The target is a glyoxalase/fosfomycin resistance/dioxygenase domain-containing protein from an Actinomycetota bacterium.

Target sequence: MFKKLIPNLMVEDVNYTVDYYENILGCFELIATDPREGKFDWAMMRSEEADIMFQSRESLCGVIPDFKNKKIGATLVIYIEVDNVEELYNLIKNKVDIIKELNTTSYGMKEFLVRDCNGYILVFAQ

Starting binder sequence: DEEELRALLAQKSDLQDQLTPVVRAIFDTEDEIADLEENGGGEDSERRLREARERLRRLERRFERLLQQFFPVAAAIKAVKARIANQ

All structures and outcomes described here are computed predictions, and none has been confirmed by experiment.

## Position 27

The first variant changes F to Y at position 27, in the binder's first helix, where F27 rests against the target's W42 and M53. It is predicted to bind less tightly than the starting design, which remains the working design. Y27 keeps M53 but loses W42, perhaps because its hydroxyl fits poorly among these nonpolar side chains.

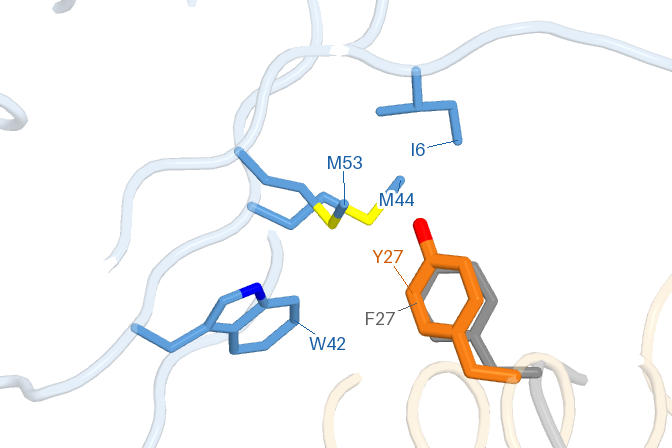
F to Y at position 27 beside target W42, M44 and M53, with the old side chain gray, the new one orange and target residues blue. Each close-up shows one of several predicted models, with close polar atoms joined by dashes; some don't hold up in repeat predictions, and the text doesn't count them.

## Position 20

The substitution is T to L at position 20. T20 hydrogen-bonds to the backbone of target T33 and touches A32 and R36. We would expect much weaker binding, and no reliable pose emerges. Leucine is bulkier and has no hydroxyl, so it probably crowds the site while forfeiting the hydrogen bond.

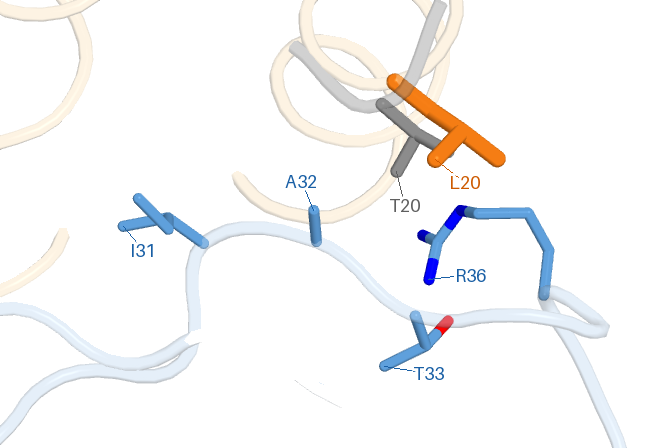
T to L at position 20, overlaid on the earlier pose near target A32, T33 and R36.

## Position 19

This variant changes L to K at position 19, where L19 only grazes target I31. As modelled, it appears the weaker binder and cannot be placed with confidence. So faint a contact explains little, though a charge may be unwelcome beside this nonpolar patch.

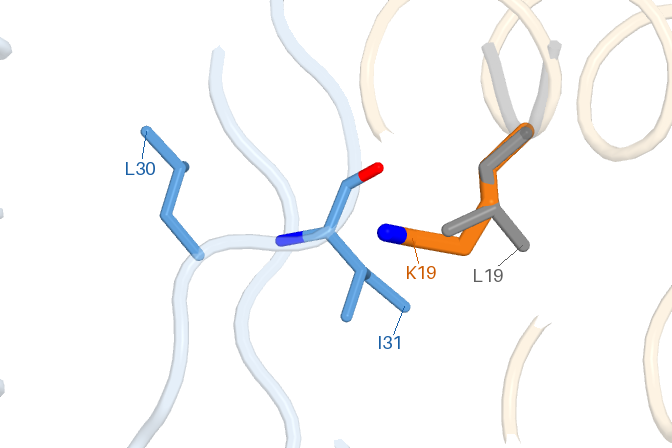
L to K at position 19, overlaid on the earlier pose near target L30 and I31.

## Position 23

V to K at position 23 replaces a valine lying against target W42 and M44. The substitution is likely beneficial for binding and enters the working design. K23 retains only W42. Its long aliphatic stem can lie along that ring, and its charge may suit the target's nearby D34, although no salt bridge appears.

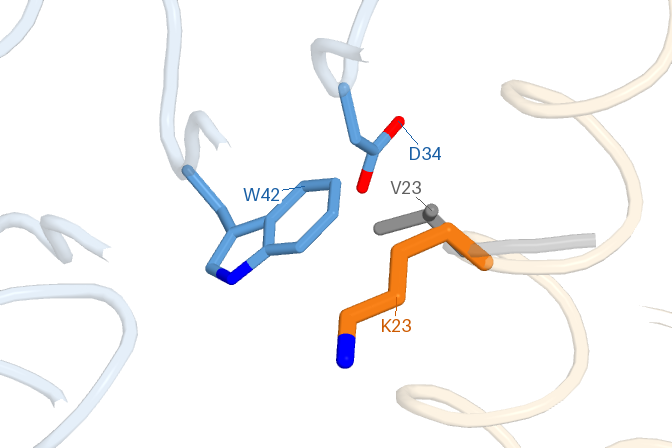
V to K at position 23 near target D34 and W42, with the old binder overlaid on the new pose.

## Positions 20, 23 and 24

This variant combines T to L at position 20, K to I at position 23 and R to K at position 24. On the target, T20 bonds to the T33 backbone and touches P35 and R36, K23 lies on W42, and R24 forms salt bridges with D34 and D41. The working design is predicted to remain by far the better binder.

The pose shifts. L20 keeps only R36, I23 stays on W42, and K24 pairs with D34 alone. The binder's Q16 also loses its bond to the target's I31 backbone. Leucine at position 20 fares badly alone and may account for much of the decline.

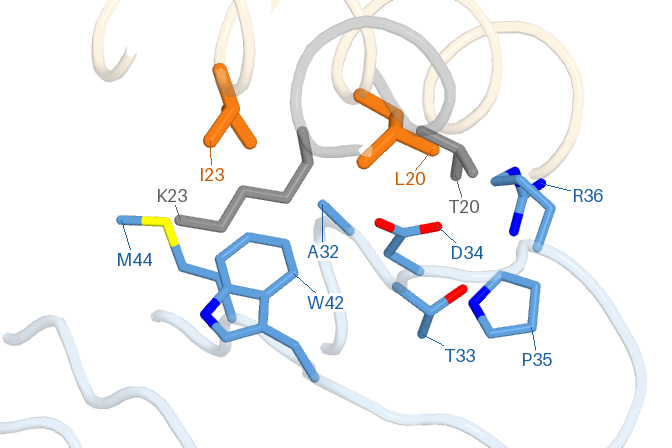
T to L at position 20 and K to I at position 23, among target T33, R36, W42 and their neighbours.

## Positions 24, 27 and 31

The substitutions are R to E at position 24, F to N at position 27 and D to M at position 31. R24 pairs with target D34 and D41, F27 now contacts D34, W42 and Q55, and D31 brushes G62 and V63. Predicted binding is on par with the working design, which is retained.

The binder, however, adopts a different pose. E24 has no stable partner, N27 hydrogen-bonds to target R57 and the I72 backbone, and M31 lies against N69, K70 and K71. The tie therefore says little about how these residues suit the original site.

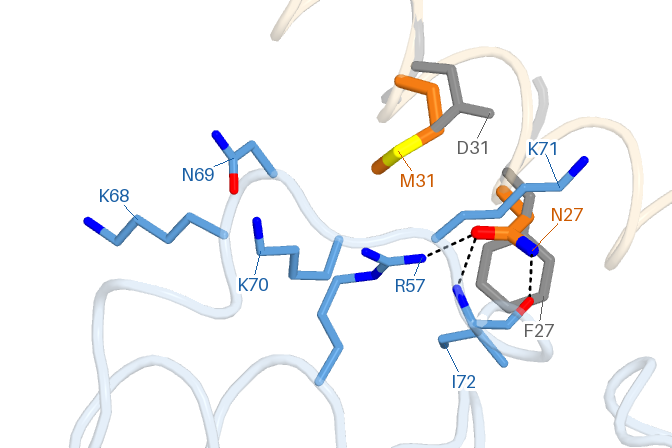
F to N at position 27 and D to M at position 31 near target R57 and K68 to I72, with the old binder overlaid on the new pose.

## Positions 27, 64 and 70

F to L at position 27 accompanies two substitutions in the second helix, E to D at position 64 and F to E at position 70. F27 contacts target D34, W42 and Q55, E64 skims K4, and F70 rests on I31. We would expect far weaker binding.

D64 and E70 gain salt bridges with target K4 and R46, but L27 makes only glancing contacts and the binder's F71 leaves target I31. The new charge pairs apparently cannot repay the lost aromatic packing, though no single substitution can be blamed.

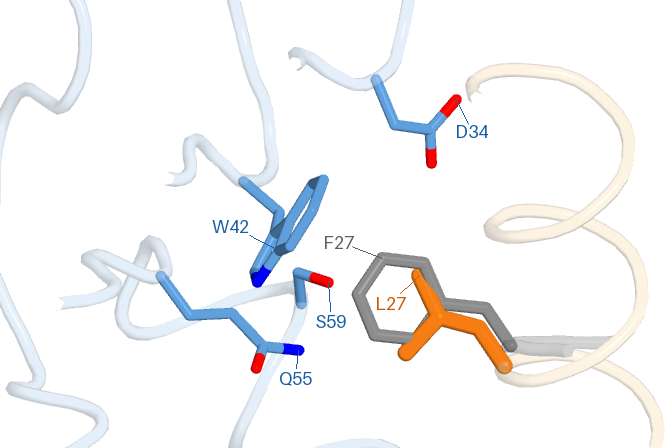
F to L at position 27 beside target D34, W42, Q55 and S59.

## Position 27 again

Here the substitution is F to H at position 27, again removing the phenyl ring from target D34, W42 and Q55. The modelled variant seems a much weaker binder and has no dependable pose. In this setting, the smaller, more polar ring probably cannot replace phenylalanine's packing.

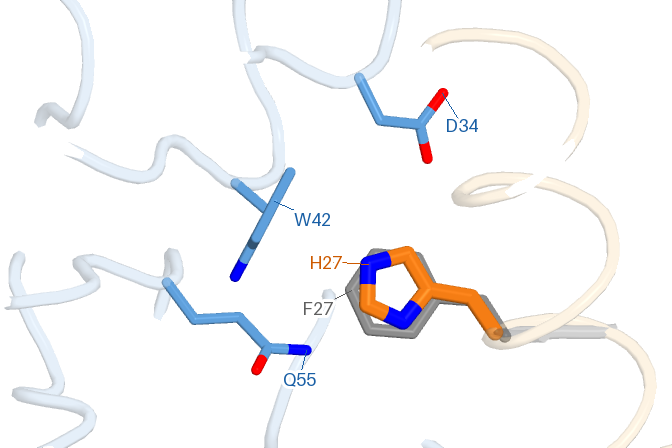
F to H at position 27, overlaid on the earlier pose near target D34, W42 and Q55.

## Position 64

E to K at position 64 reverses a charge at the fringe of target K4. It is likely to be strongly detrimental to binding, and the complex becomes uncertain. Repulsion between the lysines is plausible, but the marginal original contact hardly explains so large an effect.

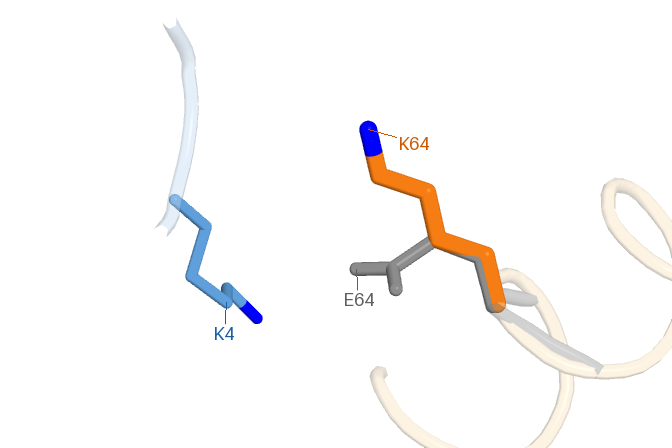
E to K at position 64, overlaid on the earlier pose near target K4.

## Positions 16, 17 and 63

This variant makes Q to K at position 16, D to K at position 17 and F to E at position 63. Q16 hydrogen-bonds to target R36 and the backbone of L30 and I31, D17 forms a salt bridge with R36, and F63 lies on W42. The working design is predicted to outperform it by a wide margin.

No credible pose is found. Placing lysines beside an arginine and an acid against a tryptophan could each do harm, and their effects cannot be separated.

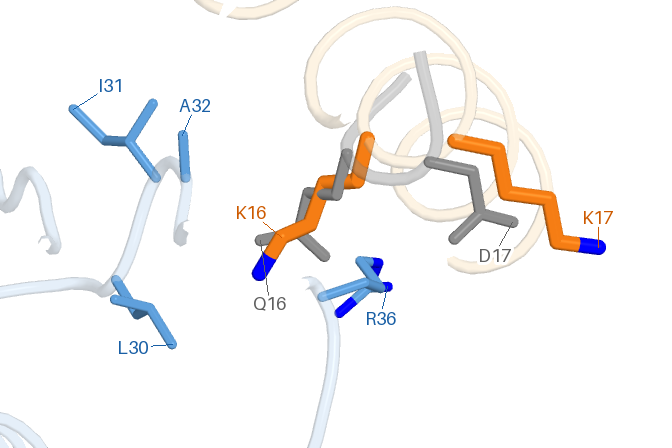
Q to K at position 16 and D to K at position 17, overlaid on the earlier pose near target L30, I31, A32 and R36.

## Positions 13, 17 and 78

The substitutions are S to D at position 13, D to G at position 17 and K to R at position 78. S13 grazes target R36, D17 pairs with it, and K78 lightly touches E29 and E48. Binding is predicted to be far looser.

The binder docks differently, with R78 paired to target E22 and neither D13 nor G17 holding a contact. Losing the R36 salt bridge may release the original pose, and glycine may also weaken the helix.

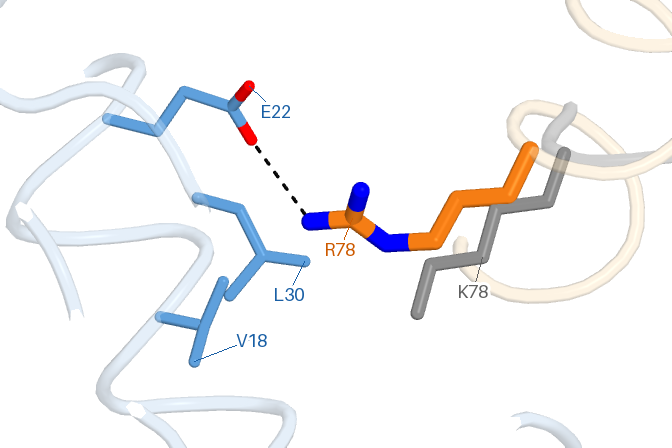
K to R at position 78 near target V18, E22 and L30, with the old binder overlaid on the new pose.

## Position 30

E to K at position 30 alters a residue that just reaches target V63. We would expect much weaker binding, and the pose is left unresolved. The contacts do not explain this, although the glutamate might help stabilise the binder's own helices.

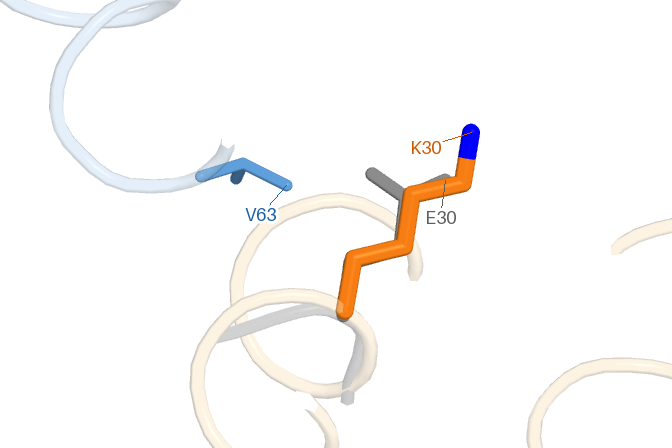
E to K at position 30, overlaid on the earlier pose near target V63.

## Position 86

N to H at position 86 lies near the binder's C terminus, where N86 has no lasting contact with the target. The modelled variant seems no different as a binder and is not carried forward. H86 is equally detached, which presumably explains the indifference.

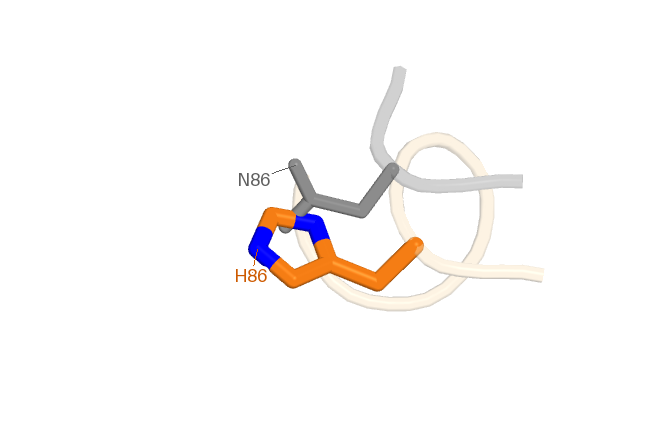
N to H at position 86, with no target residue close enough to be drawn.

## Position 20 again

T to S at position 20 trims a methyl group from the residue that bonds to the target's T33 backbone and touches P35 and R36. It is likely beneficial for binding and joins the working design. S20 keeps the hydrogen bond and R36 but gives up P35, while the binder's K23 gains contact with target D34. Together with the leucine result, this suggests a tight site suited to a small hydroxyl side chain.

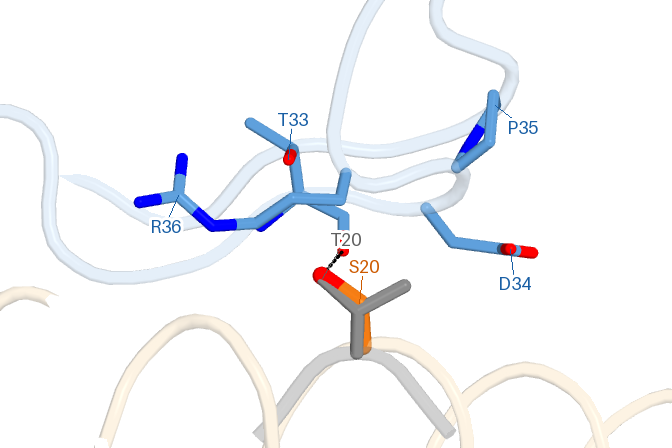
T to S at position 20 beside target T33, D34, P35 and R36.

## Position 71

F to Y at position 71 modifies a ring resting on target I31 and R46. The variant is predicted to match the working design and is not adopted. Y71 keeps R46 and trades I31 for a hydrogen bond to target D51, so gain and loss may cancel.

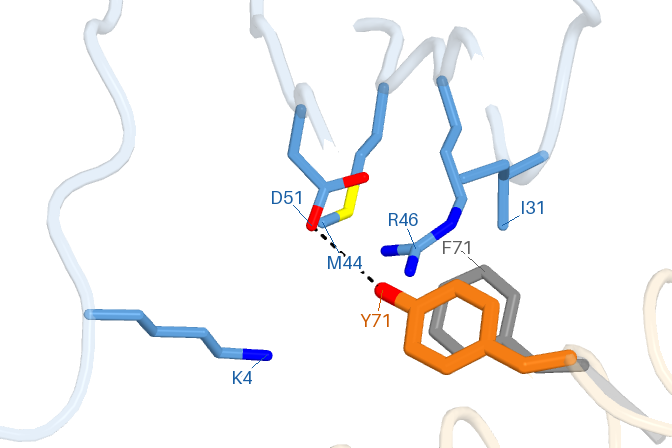
F to Y at position 71 near target I31, R46 and D51.

## Positions 27, 31 and 34

This variant combines F to H at position 27, D to V at position 31 and A to Q at position 34. F27 contacts target D34, W42 and Q55, D31 brushes G62 and V63, and A34 has no stable partner. It is predicted to bind more tightly and becomes the working design.

H27 now lies against target S59, V31 against G62 and Q34 against P65, extending the interface along a target helix. Histidine fared poorly as a lone substitution, so it probably depends on its new neighbours or on S20. The gain belongs to the combination.

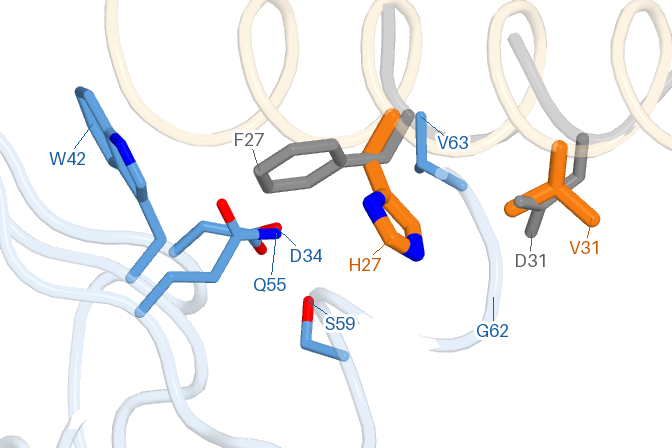
F to H at position 27 and D to V at position 31, near target W42, S59, G62 and V63.

## Position 30 again

E to Y at position 30 replaces a glutamate that now sits against target V63. We would expect weaker binding than the working design's. Y30 keeps V63, but the binder's V31 loses target G62, suggesting that the bulky ring disturbs the neighbouring fit.

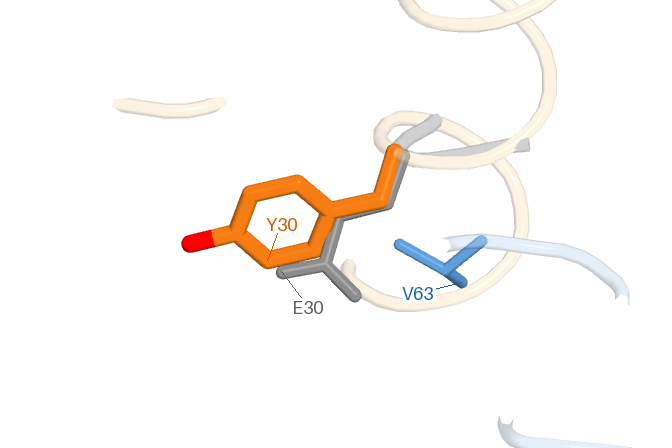
E to Y at position 30 beside target V63.

## What the predictions favor

The best design carries S20, K23, H27, V31 and Q34. It is predicted to bind far better than the starting design, with a confidently modelled interface.

Final binder sequence: DEEELRALLAQKSDLQDQLSPVKRAIHDTEVEIQDLEENGGGEDSERRLREARERLRRLERRFERLLQQFFPVAAAIKAVKARIANQ

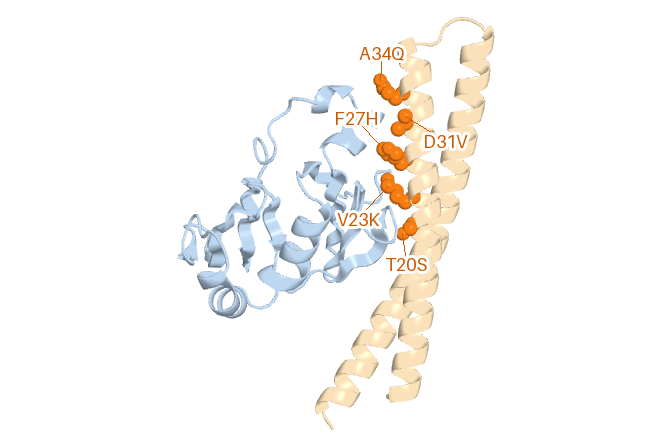
The final complex, with the target pale blue, the binder pale orange and side chains that differ from the start as orange spheres.

The predictions favor a first helix that meets the target's strand residues with polar side chains. Binder S13, Q16 and an acidic D17 engage target R36, while Q16 and a small S20 hydrogen-bond to the backbone of I31 and T33. K23 lies on target W42 and D34, and R24 pairs with D34 and D41. Further along, H27, E30, V31 and Q34 together cover the target helix from S59 to P65.

On the second helix, the favored designs keep nonpolar residues at 63, 67, 70 and 71 against target W42, M44 and I31, with tyrosine tolerated at 71. Binder K12 and K78 add salt bridges to target E29 and E48.

The predictions argue against bulk at binder position 20, lysine at 19, 30 or 64, tyrosine at 30, and tyrosine or histidine at 27 without supporting changes. Combinations that remove D17, or put an acid at 63 or 70, are also disfavored.